# Editing a minibinder against a DUF1934 protein

A phenylalanine sat on a loop between two strands of the target, a DUF1934 domain-containing protein from Bacillota. Against that loop and the neighboring strands lay an 87-residue helical minibinder. All the structures and binding outcomes described here came from computation, and none was measured.

Target sequence: MKTKIQLIDKISNQVIYEGKALIESDLSKEKLVFQDEERTYVWKVFEKGLIIETISEANVHLTLRQDHSTQGHIRTDFGQIDLQCRTTLYKIDKNYVEVVYELLQGKDSQNFHFILYKMNEEELHEIH

Starting binder: SNMTIEEAKEAIEEAKEAYKKIDKLIKSTTKEERKGFKPEVTAILKRLQGGLAEVINDEKFKDLRKEAEDINYKLNKPYVKLVYYDR

Predicted complex (target, then binder):
């Protein structure tokens, strides 16, 4: 099934993706697949957590669970970097996914805040 | 690989020198400034890490392997910074 999504980076307050996504659902999760000219994104949305995969020159896998320390990695043709993930907010609703997390790579860290909105086919003509 | 032992040693030393320059460059610039040199620096990193992979994966160079692995790991950090974190 395809639907329109909007992915917002709340730290920069910019829409970083707007377009169609393939949605696959089962009893335990919703999987969203979308791509831009550089990357394919796979979001696996569970009730209590989120798996983010990015497929490009840097292949990223993140497991994000609110109030848990989880693991992630980034793999390139030249090796893998292991990450610790710390998620401070994970909130979902019918057409909404919000996540706030930190990726730690040794002594370095970076913060992320994303909101993903889903739209049905009837709403695709109202993109602002 | 047709790479000689001396070429492998040179590749390792070139990678170490490049790491010092690239690490300094990244630490002294903003994300916006890095957009200007991202294509050139990522191409350099790919070439250096490709050469190191030849050293790492060939039994002829097993005595150099740990040194090549160590610098390859260091180079992968600025590479991921430029291609993933800076996006």
């Amino acid at each position: 099934m395809k639907t329109k999504i909007q992915l917002i980076d709340k730290i920069s307050n910019q829409v970083i993706y707007e377009g169609k996504a393939l949605i696959e659902s089962d009893l335990s999760k919703e999987k969203l697949v979308f791509q831009d000219e550089e990357r394919t994104y796979v979001w696996k949305v569970f009730e209590k957590g989120l798996i983010i995969e990015t497929i490009s020159e840097a292949n990223v896998h993140l497991t994000l669970r609110q109030d848990h320390s989880t693991q992630g990695h980034i793999r390139t043709d030249f090796g893998q970097i292991d990450l610790q993930c710390r998620t401070t907010l994970y909130k979902i609703d019918k057409n909404y996914v919000e996540v706030v997390y930190e990726l730690l790579q040794g002594k370095d860290s970076q913060n992320f805040h994303f909101i993903l909105y889903k739209m049905n086919e009837e709403e695709l003509h109202e993109i602002h | 690989s047709n790479m000689t032992i001396e070429e492998a040693k040179e590749a390792i030393e070139e990678a170490k020198e490049a790491y010092k320059k690239i690490d300094k460059l990244i630490k002294s610039t903003t994300k916006e400034e890095r957009k200007g040199f991202k294509p050139e620096v990522t191409a350099i990193l790919k070439r250096l890490q490709g050469g190191l992979a030849e050293v790492i994966n060939d039994e002829k160079f097993k005595d150099l392997r740990k040194e090549a692995e160590d610098i390859n790991y260091k180079l992968n950090k600025p590479y991921v910074k430029l291609v993933y974190y800076d996006r």

That phenylalanine was the target's F78. The binder's second helix met it with K46 and Q49, and K46 also formed a salt bridge with target E57. The third helix ran across the strands, over target V60, I74, T76, I81 and F112. Each mutant was made from the best design so far, called the template.

Mutant 1. The edit N76L replaced a third-helix asparagine that hydrogen-bonded to target T76 and rested against I81. With it introduced, what we saw was tighter predicted binding. The leucine touched target F78, G79 and I81, and covering this largely nonpolar patch probably outweighed losing both the hydrogen bond and binder Y85's contact with target I74. This mutant became the template.

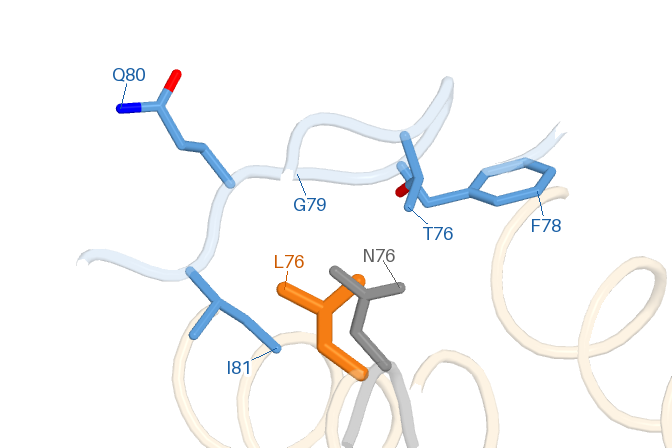
N76L beside target T76, F78, G79 and I81, with the old side chain gray, the new one orange and target residues blue. Here and below, any dashes link polar atoms that lie close in one sampled model; some don't hold up in repeat predictions, and the text doesn't count them.

Mutant 2. N72Y, L76Y, Y84W and Y85Q were evaluated together. In the template, N72 hydrogen-bonded to the backbone of target F78, L76 lay against that loop and I81, Y84 covered target V60 and I74, and Y85 met target Q110 and F112. The result was a far looser predicted binder. It could not be placed reliably on the target, so no contacts explained the loss, although three enlarged side chains may have crowded the interface.

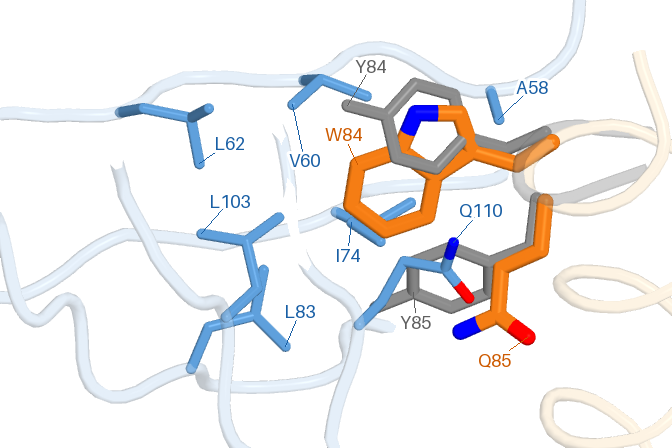
Y84W and Y85Q, laid onto the template's pose, near target V60, I74 and Q110.

Mutant 3. K46L, Q49M, L76W and Y84V changed the lysine paired with target E57, two residues touching target F78, and the tyrosine over target V60 and I74. Relative to the template, they seemed to strongly disfavor the modelled complex. The tryptophan reached target I74 and Q80, but the salt bridge, the V60 contact and binder N72's hydrogen bond all disappeared. Any of those losses could have mattered.

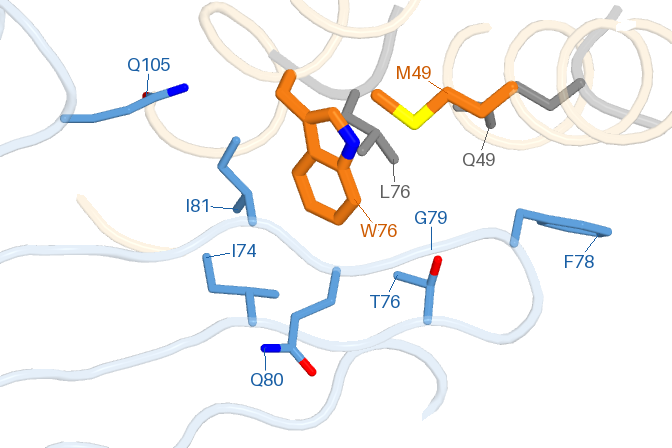
L76W and Q49M with target I74, F78, Q80 and I81.

Mutant 4. G36N gave a side chain to a second-helix glycine that had no lasting contact with the target. When it went in, predicted binding held steady. The asparagine found no partner either, presumably because it sat too far away, and the edit was not kept.

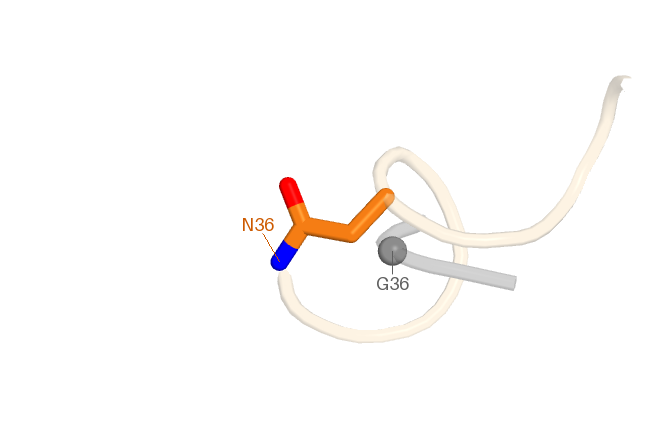
G36N, with no target residue near enough to draw.

Mutant 5. Under evaluation were G50I, L76V, V83N and R87D. Binder G50 had grazed target F78, L76 had covered target F78, G79 and I81, V83 had brushed target R39, E57 and A58, and R87 had leaned on R39. The resulting binder was predicted to be far looser. The new N83 made a backbone hydrogen bond to R39, and D87 formed a salt bridge with it but also sat near the target's negative E38. That repulsion, or the shorter side chain at binder position 76, may have contributed.

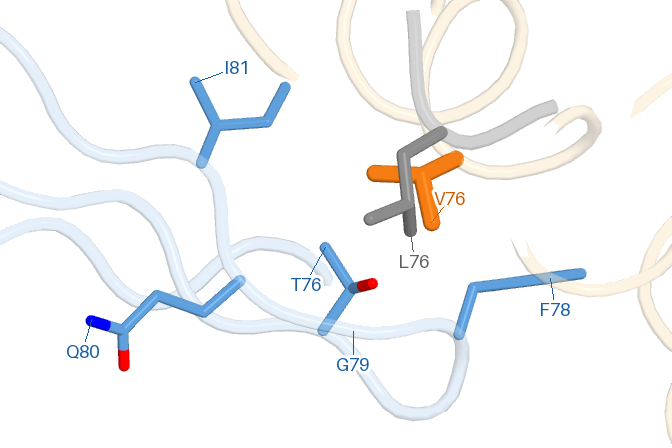
L76V against target F78, G79 and I81.

Mutant 6. L76Y, alone this time, replaced the leucine lying on target F78, G79 and I81. Compared with the template, it appeared to disfavor the computed complex. The tyrosine hydrogen-bonded to target T76, but the binder shifted. Despite new contacts elsewhere, it lost the N72 hydrogen bond, and its V80 and Y84 parted from target I81 and I74, respectively. The ring was probably too bulky for the original seating.

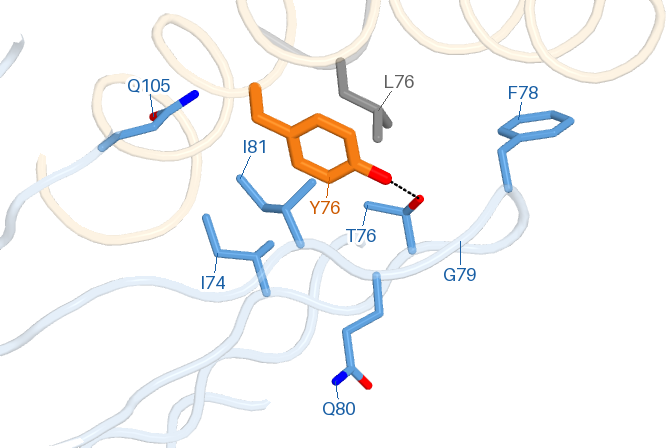
L76Y among target I74, T76, F78 and I81.

Mutant 7. Q49M changed the second-helix glutamine resting on target F78. Once it was introduced, we saw tighter modelled binding. Methionine touched the same ring, and binder Y85 regained target I74. A flexible, nonpolar side chain likely suited the phenyl ring better than an amide, which is costly to take out of water. Q49M joined N76L in the template.

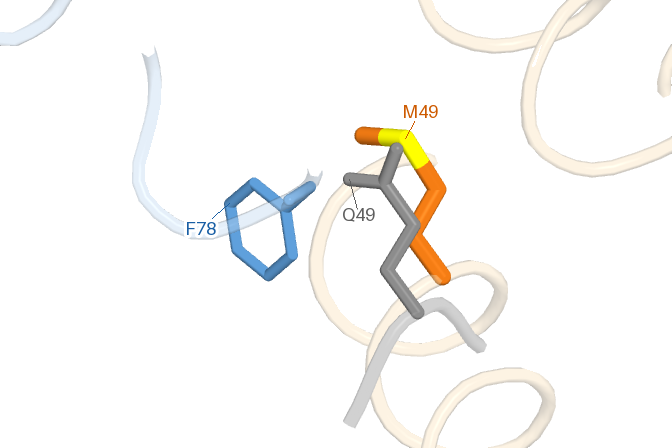
Q49M next to target F78.

Mutant 8. The edit evaluated was Y79V, at a third-helix tyrosine lying against target T76 and F78. It gave a much looser binder in the prediction. Valine made no consistent contact, and binder Y85 slipped off target I74. The short side chain apparently could not span the gap that the ring had filled.

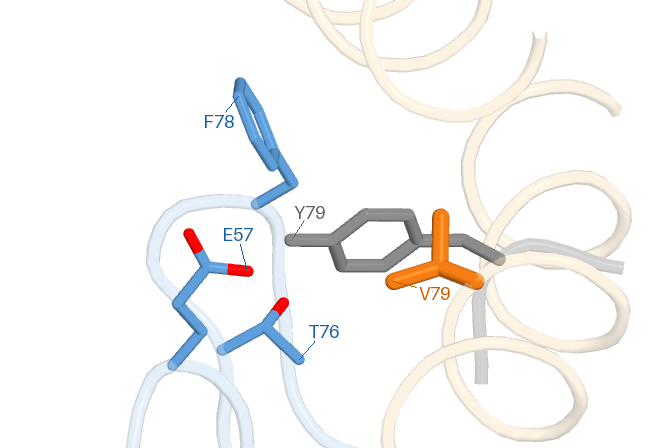
Y79V facing target E57, T76 and F78.

Mutant 9. G50S added a small polar side chain where the binder only skimmed target F78. Relative to the template, it seemed to leave predicted complex formation unaffected. Serine touched the ring just as lightly, suggesting room for it but little to gain. The template kept its glycine.

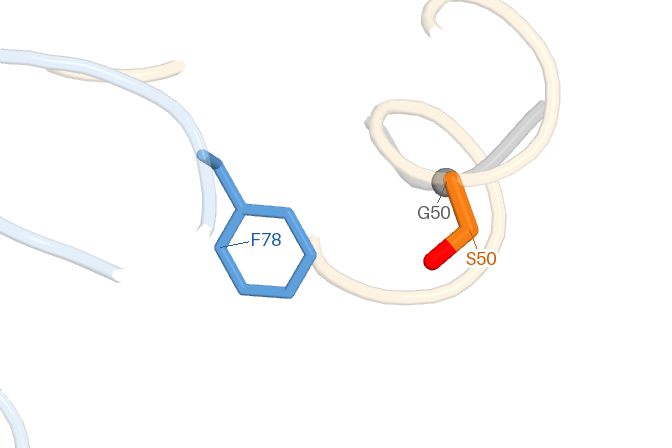
G50S near target F78.

Mutant 10. Y85T shrank the tyrosine that spanned target I74, Q110 and F112 at the end of the third helix. With this edit in place, we saw far looser predicted binding. Threonine reached only Q110, so the large ring had probably earned its place by covering the hydrophobic I74 and F112.

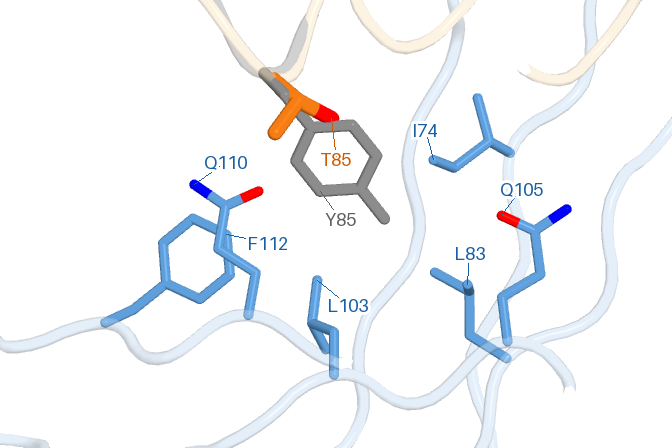
Y85T with target I74, Q110 and F112.

Mutant 11. N72L, V80M, V83S and R87M were assessed as a set. Binder N72 had bonded to the target's F78 backbone, V80 had nestled against target I74 and I81, and V83 and R87 had bordered target R39. The outcome was a binder expected to be much looser. No dependable binding arrangement emerged, which left the cause open, though leucine's side chain could not have supplied the asparagine's hydrogen bond.

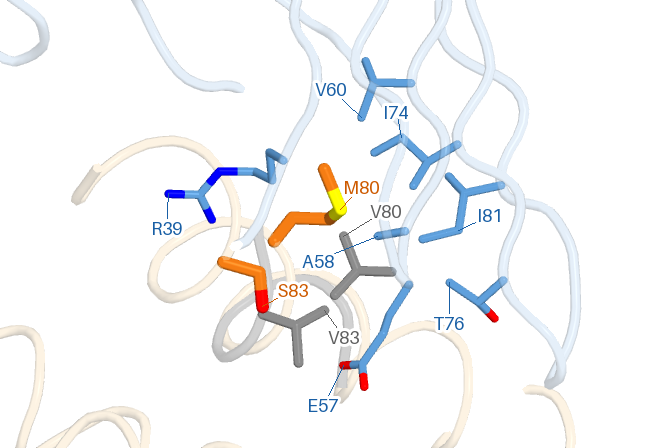
V80M and V83S near target R39, E57, I74 and I81.

Mutant 12. G36K, M49H, G50S and K60E came together. Of the old residues, M49 pressed on target F78, G50 grazed it, and the others had no regular partner on the target. Against the template, the set seemed to disfavor the modelled complex. Histidine still touched F78, while binder K36 and E60 stayed clear. Since G50S alone had been neutral, the more polar residue at position 49 was a plausible suspect, though it was not tested alone.

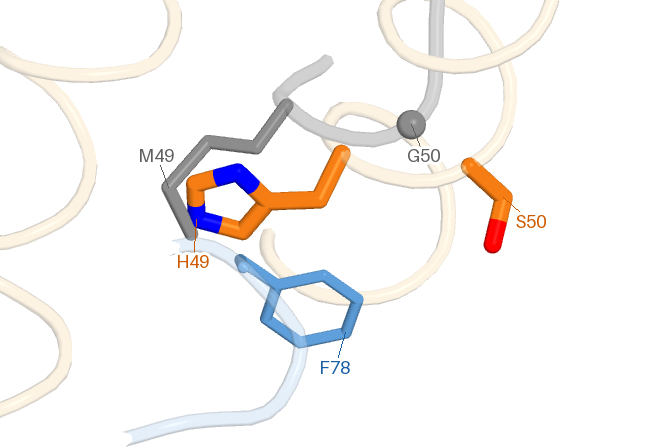
M49H and G50S beside target F78.

Mutant 13. Y79F removed the hydroxyl from the binder ring that lay on target T76 and F78. On introducing it, we saw steady computed binding. Phenylalanine preserved those contacts, which, taken with Y79V, suggested that the ring mattered and the hydroxyl was dispensable. The template was unchanged.

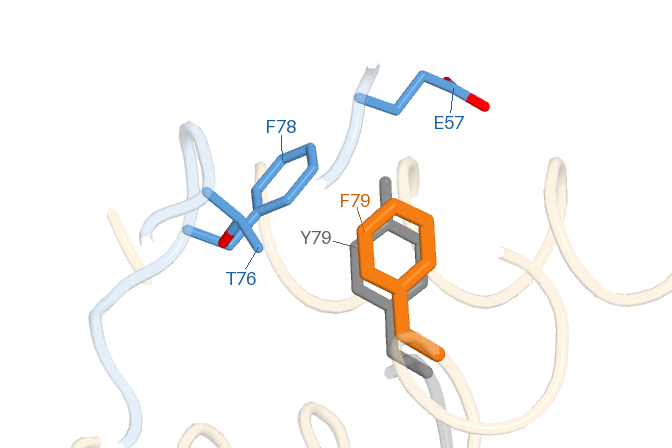
Y79F alongside target E57, T76 and F78.

Mutant 14. Here the edit was L76N, which returned the leucine on target F78, G79 and I81 to the starting asparagine. The resulting binder was modelled as far looser. The hydrogen bond to target T76 came back, but the F78 and G79 contacts went, as did binder K77's salt bridge with target D108. As in the first mutant, nonpolar coverage appeared to be worth more here than a hydrogen bond.

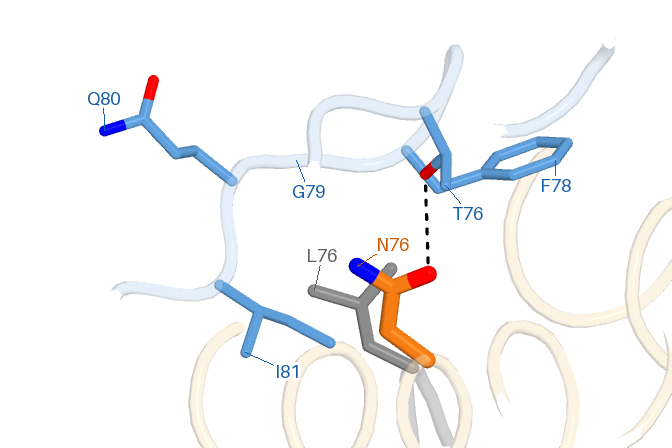
L76N with target T76, F78, G79 and I81.

Mutant 15. M49I, L76F, Y84F and R87V altered two residues touching target F78, the tyrosine on target V60 and I74, and the arginine on target R39. Relative to the template, they were predicted to strongly disfavor complex formation. The binder's position was too uncertain for contacts to be read. A ring at its position 76 may have fitted poorly, as with L76Y, but the other edits could have shared the blame.

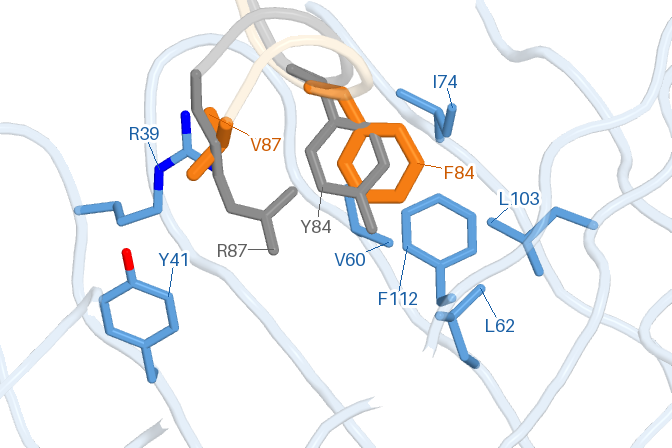
Y84F and R87V near target R39, V60 and I74.

Mutant 16. N72F replaced the asparagine whose side chain hydrogen-bonded to the backbone of target F78. When it was introduced, predicted binding became much looser. The new ring lay against F78, but the hydrogen bond was gone and binder L76 no longer touched that residue. The asparagine had probably helped align the helix with the loop, a job that extra hydrophobic surface did not replace.

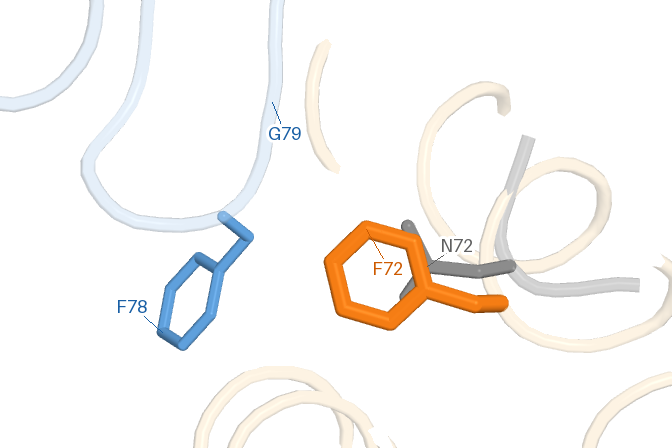
N72F next to target F78 and G79.

Mutant 17. R87N was evaluated at the binder's C-terminus, where the arginine lay alongside target R39. The mutant was predicted to bind about as tightly as the template. Asparagine also rested on R39, suggesting that this contact needed neither arginine's length nor its charge. The edit was not carried forward.

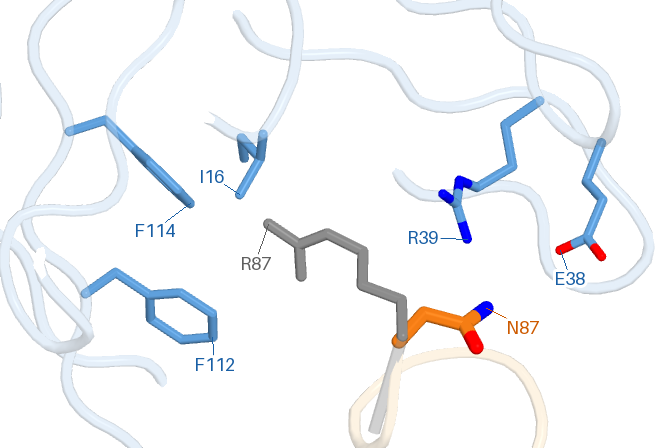
R87N with target E38, R39, F112 and F114.

Mutant 18. G51P and A53V in the second helix were combined with P78H and Y79F in the third. Among the old residues, only Y79 had consistently touched the target, at T76 and F78. Relative to the template, the edits seemed to favor the computed complex. The new V53 reached target F78 and F79 met target E57 and T76, while binder P51 and H78 made no lasting contact. Binder K77 traded its salt bridge with target D108 for contact with Q105. Y79F alone had been neutral, so extra cover on F78 was a plausible cause, though adding and removing prolines might also have adjusted the helices. All four edits entered the template.

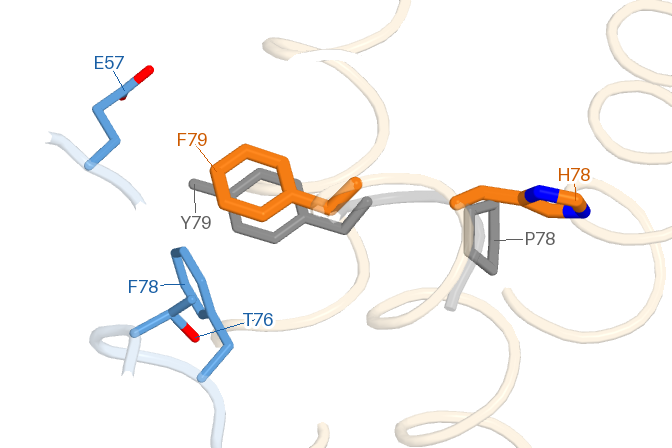
Y79F and P78H near target E57, T76 and F78.

Mutant 19. Y73A trimmed a third-helix tyrosine that leaned on target I81. With the alanine in, what we saw was steady predicted binding. The contact vanished, and binder K77 swung from target Q105 back to D108. Either the ring had added little or the restored salt bridge made up for it. The template kept Y73.

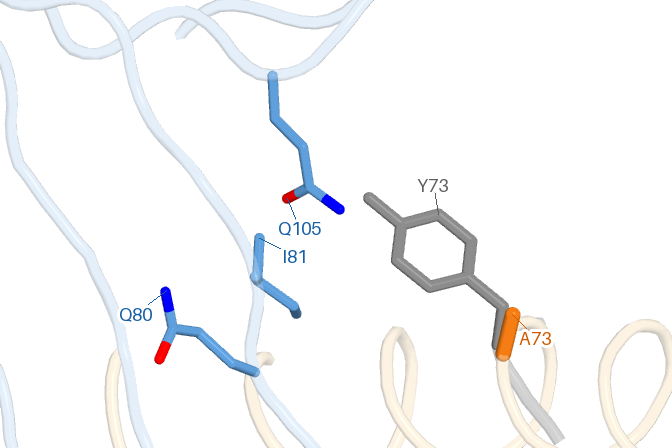
Y73A beside target Q80, I81 and Q105.

The best design overall was mutant 18, carrying Q49M, G51P, A53V, N76L, P78H and Y79F. It was predicted to bind far better than the starting design, and its interface was modelled with confidence.

Final binder: SNMTIEEAKEAIEEAKEAYKKIDKLIKSTTKEERKGFKPEVTAILKRLMGPLVEVINDEKFKDLRKEAEDINYKLLKHFVKLVYYDR

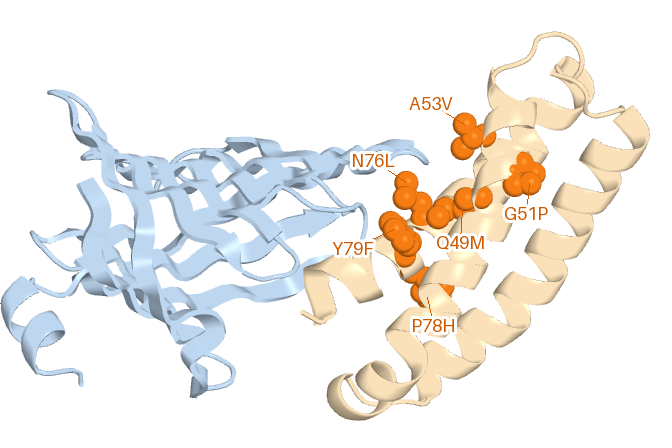
The whole final complex, with the target pale blue, the binder pale orange and side chains that differ from the start as orange spheres.

The predictions favored a binder that surrounded target F78 with nonpolar side chains while hydrogen-bonding to its backbone. On the binder, that meant methionine at 49, asparagine at 72 and possibly valine at 53, which was never tested alone. Along the target's strands, they favored leucine at binder position 76 over target G79 and I81, a tyrosine or phenylalanine ring at 79 against target T76, and tyrosine at 85 across target I74 and F112. The binder's K46 salt bridge and the hydrophobic contacts of its V80 and Y84 also looked worth keeping, although those residues were changed only in groups.

The changes to avoid, by these predictions, were asparagine or a bulky ring at binder position 76, short side chains at 79 or 85, and trading the hydrogen bond at 72 for hydrophobic bulk. The single edits at binder positions 36, 50, 73 and 87 made little predicted difference, which suggested some freedom there.